# Mutations in a minibinder against a DUF3888 domain-containing protein

The starting design is a 70-residue, three-helix minibinder lying across the strands of its target, a DUF3888 domain-containing protein from Bacteroidota.

Target: MNLKKLIPLITSLLILNLSFIAKNKDEKDPLHKRDFNLGLTEVKDGQPQKKRLTDLMSFKNGQLYSDFLKDKFGYKWVKYRIDKDSIYNDVETDSEIRYIQIEAISTDESNTTLTVNLIIEDWDIEGTIKITKNDKPKRYYDVVGREKGGKPKKLKKKDKEAEAGKMKEPPKED

Starting design: DAEEMYRKASSTYQEVQRKASGANPSIARRAERLLHRMNLLAKNPDNPEYLYMKLKEIRNEFKALLAELQ

Predicted structure:
Amino acid sequence: MNLKKLIPLITSLLILNLSFIAKNKDEKDPLHKRDFNLGLTEVKDGQPQKKRLTDLMSFKNGQLYSDFLKDKFGYKWVKYRIDKDSIYNDVETDSEIRYIQIEAISTDESNTTLTVNLIIEDWDIEGTIKITKNDKPKRYYDVVGREKGGKPKKLKKKDKEAEAGKMKEPPKED
Amino acid sequence: DAEEMYRKASSTYQEVQRKASGANPSIARRAERLLHRMNLLAKNPDNPEYLYMKLKEIRNEFKALLAELQ
């Protein structure tokens, strides 16, 4: 084996290992130990129902837990997959906003499937919860909510923009 | 129907991005977030009438973003 060829091969393996190490560090679950207060709207035959439904949804170790889904349907912890995780700078608040999209799918032995699709932006959450049995719709919920104890960063940005922007800002209605 | 409204909303999104990209990154990002919400709703549609209603609402938000760009 040629020693000169072995050195570049080892260097390439080290670079790949560094990439895996950085990738594993960046795979930290951004939802871990976060809790969200949800408002649910059931949709029956295309009609959003007026009854207000509430829920507490918790995220831990790559799994979500909904008090509502547990109490009504007996679901416990359900695994989710992160389909998108990106960070962008919000010019209005002068802060980073993390955008996360997830899907959780769980099918039991009776061919009943839970499908949860959520978008999380910082403290705001929205999405859908769908239950099908034998590929036929049984339940559909529209989801809107906010992280428990979430702090509105936009209030501080509004105050800064209000002070600086008031020089150009429209008048009060007087 | 829902498919036609999805196409119309997508077309309006593209117009927002053409006018906003590079000139107004805040509006471009708001449009991208709306597009992601639209695609989430369309991923596993349950009821076409409800989906149509939601897509129309999103298209109106794209139109509002166009109006901000003037």

All structures here are modeled, and every binding effect is a prediction, not a measurement.

On binder helix 2, R29 and R33 meet target Y88, H36 hydrogen-bonds to target Y99, and L40 rests on target I119. Binder R33, R37 and K43 pair with acidic target residues. On helix 3, Y50 and K54 engage target D142.

## Round 1: R37->M/P45->V/D46->E

This variant shows greatly improved predicted binding and becomes the running best. M37 trades a salt bridge to target E126 for packing against target I119, E126 and G127, a patch that may suit a flexible nonpolar chain. In the binder loop, V45 reaches target Y140, while E46 retains only target P137. Binder R33 takes over the E126 bridge, and N44 hydrogen-bonds to target T128. No mutation can be credited alone.

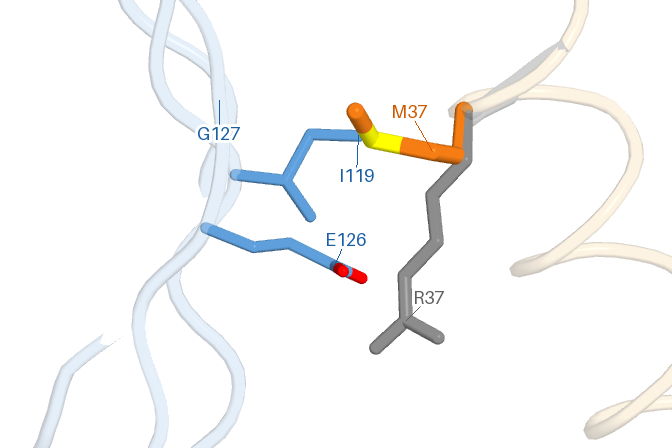
R37->M with target I119, E126 and G127, the old binder laid onto the new pose (old side chain gray, new orange, target blue). Dashes in these pictures mark polar contacts in a single prediction; the text counts only contacts that most of the models share.

## Round 2: R30->K/M37->R

Placed in the running best, this pair shifts predicted binding unfavorably and is dropped. K30 only grazes target E92. R37 regains target E126 but leaves target I119 and G127, while binder R33 loses its E126 bridge, suggesting that the arginines compete.

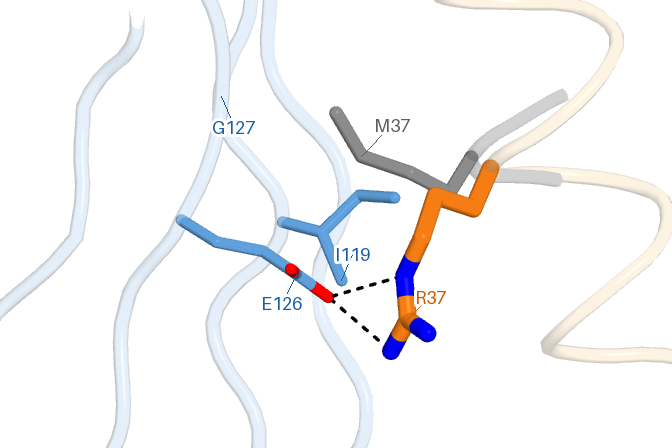
M37->R with target I119, E126 and G127.

## Round 3: N39->S/V45->L

For this variant, the prediction is much weaker binding. N39 lay against target I10 and V45 against target Y140, but the variant has no reliable placement. Leucine may fit the loop poorly, or serine may be too short; the contacts cannot decide.

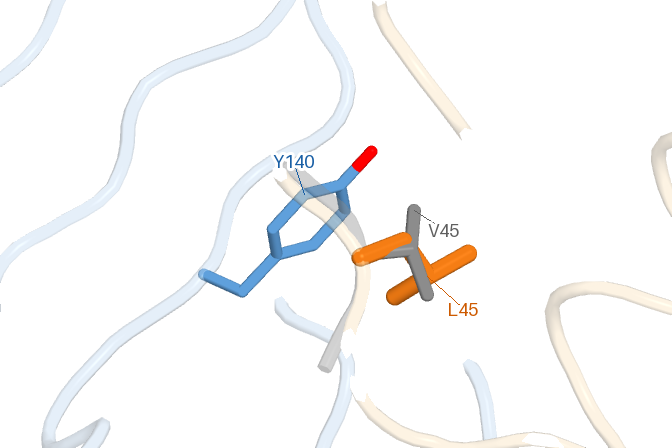
V45->L with target Y140.

## Round 4: Y50->S/E68->R

Modeling places this pair far below the running best. No dependable bound arrangement emerges. Y50 covered target V43, G46 and P48 and hydrogen-bonded to target D142, whereas E68 had no lasting contact, so losing the ring is the likelier cause.

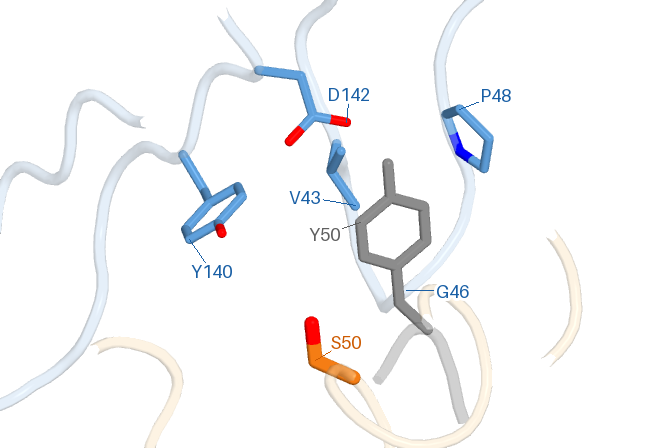
Y50->S with target V43, G46, P48, Y140 and D142.

## Round 5: S26->K/K54->R

This variant shows improved predicted binding, and both mutations carry forward. S26 had no regular partner, but the longer, positive K26 forms a salt bridge with target E92. R54 preserves the bridge to target D142. The added charge pair plausibly helps, though it is not tested alone.

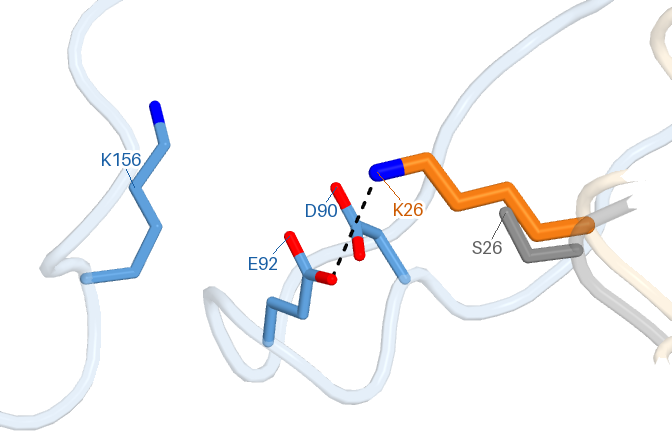
S26->K with target D90, E92 and K156.

## Round 6: K43->R/N47->M

In the running best, these mutations leave predicted binding about where it was, and neither is kept. R43 exchanges a salt bridge to target E103 for a hydrogen bond to target N117. M47 keeps target G46 and adds target V43 and Y140. Gains and losses may cancel.

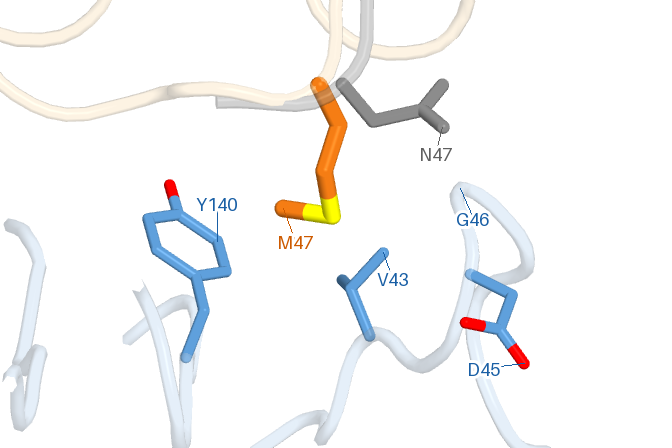
N47->M with target V43, D45, G46 and Y140.

## Round 7: R29->E/E32->D

This variant is expected to bind far worse. E29 largely loses arginine's packing against target Y88, and D32, a methylene shorter than glutamate, loses the salt bridge to target K84. The binder shifts, suggesting that reach matters here as well as charge.

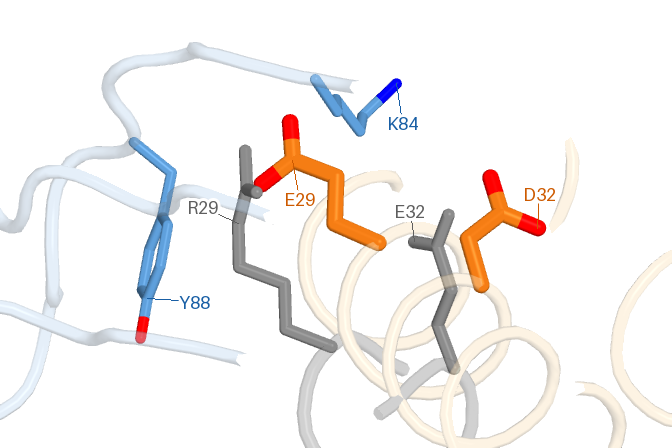
R29->E/E32->D with target K84 and Y88.

## Round 8: E32->D/R54->Y

Computation puts this pair far below the running best. The binder cannot be placed with confidence. Shortening E32 endangers its bridge to target K84, and neutral tyrosine cannot replace arginine's charge opposite target D142; either could be responsible.

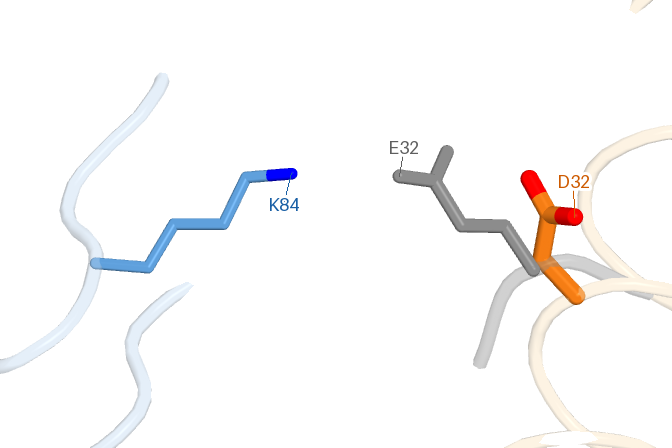
E32->D with target K84, the variant laid onto the earlier pose.

## Round 9: Q14->L/R30->K/F62->L

This variant shows essentially unchanged predicted binding and is set aside. L14 picks up target L16, where glutamine had no stable partner, without evident benefit. Binder positions 30 and 62 make no persistent contact before or after.

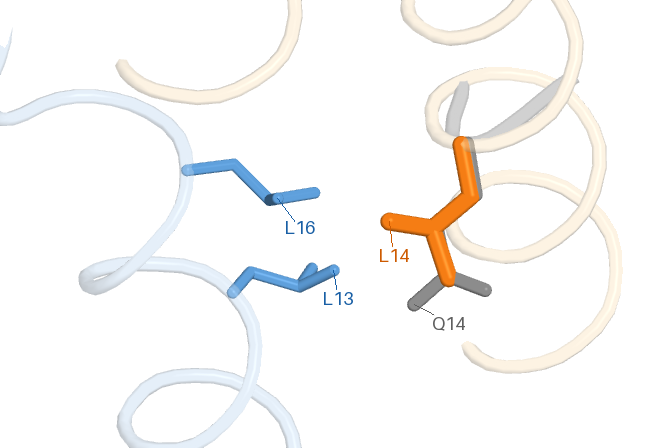
Q14->L with target L13 and L16, the old binder laid onto the new pose.

## Round 10: E32->Y/M37->F

Added to the running best, this pair sharply weakens predicted binding. Y32 gives up the target K84 bridge and lies against target N17 and F20. F37 keeps target E126 but loses target I119 and G127, perhaps because a rigid ring follows this surface less well than methionine.

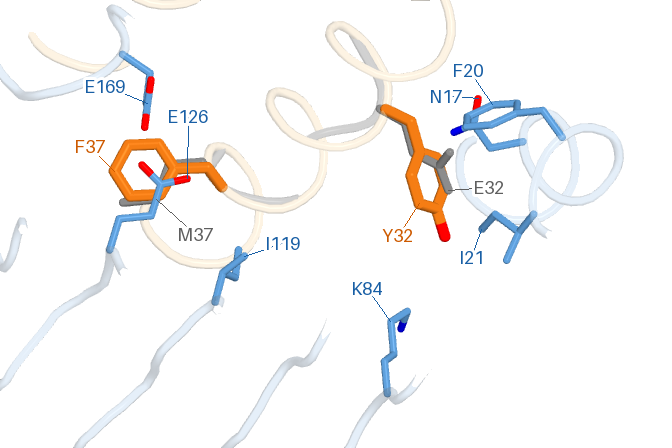
E32->Y/M37->F with target N17, F20, K84, I119 and E126, the old binder laid onto the new pose.

## Round 11: R33->N/N47->K

Here the prediction is much poorer binding. N33 keeps target Y99 but replaces salt bridges to target E121 and E126 with a hydrogen bond to E121. K47 adds target D45 alongside G46, and the binder moves. Removing a long cation from an acidic patch probably contributes.

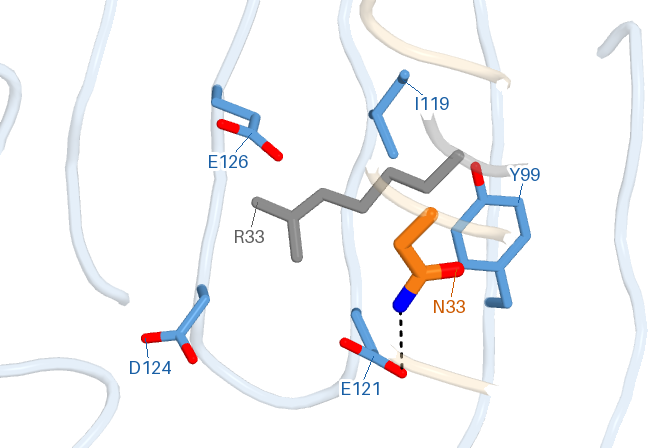
R33->N with target Y99, E121 and E126.

## Round 12: E46->I/N47->T/Y50->N

The computed result falls far below the running best. No trustworthy pose remains. E46 touched target P137 and N47 target G46, while Y50 spanned the surface from target V43 to D142. As in round 4, the missing ring is a plausible but unisolated cause.

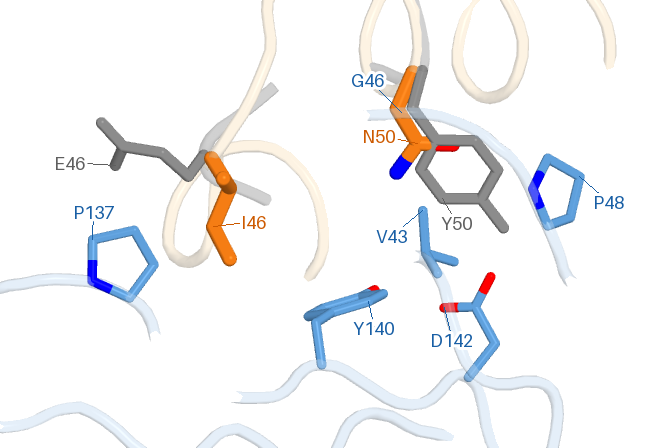
E46->I/Y50->N with target V43, G46, P137 and D142, the variant laid onto the earlier pose.

## Round 13: R29->Y/N44->T/N47->Y

This variant shows greatly reduced predicted binding. Y29 keeps target Y88 and adds target I97 and E121, while Y47 extends beyond target G46 to target V43 and D45. T44, however, replaces asparagine's hydrogen bonds to target N117, T128 and K130 with a backbone bond to K130. The binder shifts and loses its bridges to target E92 and K84, which may outweigh the added packing.

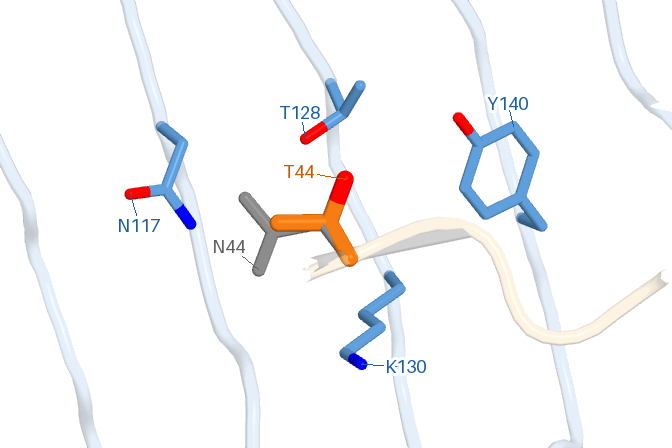
N44->T with target N117, T128 and K130, the old binder laid onto the new pose.

## Round 14: K26->A/E32->D/R54->P

Introduced into the running best, these mutations lower predicted binding steeply. The pose becomes uncertain. The original side chains formed salt bridges with target E92, K84 and D142, respectively, and proline may also distort helix 3.

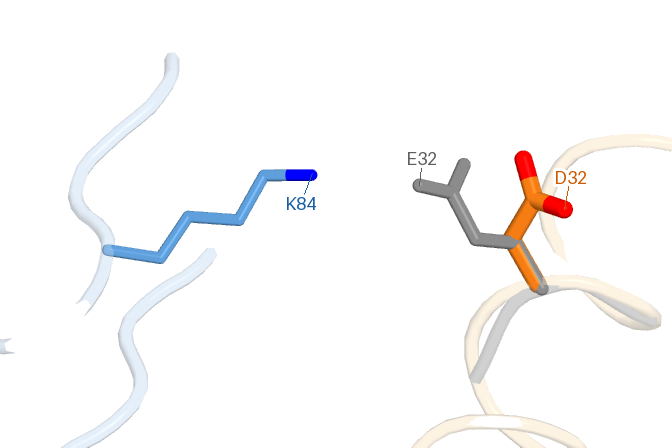
E32->D with target K84, the variant laid onto the earlier pose.

## Round 15: H36->D/L40->I

This variant is predicted to bind better, and both mutations are kept. In a shifted pose, D36 retains the hydrogen bond to target Y99, gives up target Q101 and gains a salt bridge to target K84. I40 keeps target N117 and I119 and adds target T128. Charge pairing and broader packing may both contribute.

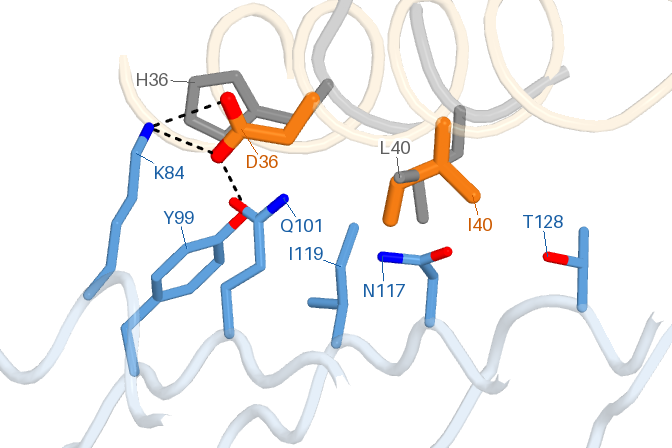
H36->D/L40->I with target K84, Y99, Q101, N117, I119 and T128.

## The final design and the target's preferences

The best design carries S26->K/H36->D/R37->M/L40->I/P45->V/D46->E/K54->R and is predicted to bind far better than the start, with a confidently modeled interface.

Final design: DAEEMYRKASSTYQEVQRKASGANPKIARRAERLLDMMNILAKNVENPEYLYMRLKEIRNEFKALLAELQ

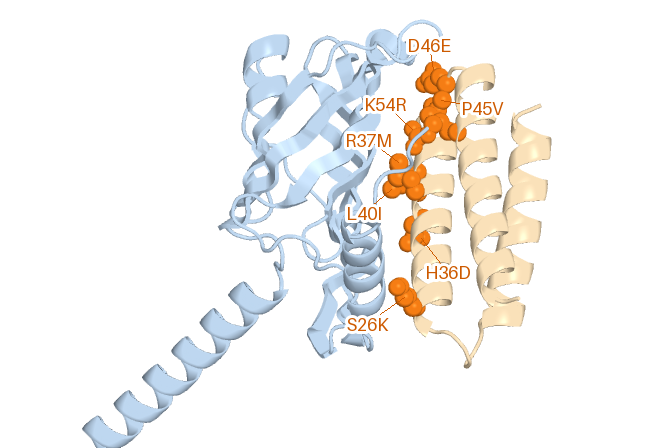
The final complex, with the target pale blue, the binder pale orange and side chains that differ from the start as orange spheres.

The predictions favor a helix that matches the target's charges around a nonpolar center, although grouped mutations make each position's role an inference. Binder K26 faces target E92, R33 faces target E121 and E126, and K43 faces target E103, while acidic E32 and D36 share target K84. Binder R29 rests on target Y88, and nonpolar M37 and I40 cover target I119.

Farther along, the predictions favor an amide at binder position 44 for target N117, T128 and K130, valine at 45 against target Y140, tyrosine at 50 over target V43, G46 and P48, and a cation at 54 for target D142. They disfavor variants that shorten E32, neutralize position 33 or 54, put arginine or phenylalanine at 37, or remove the Y50 ring.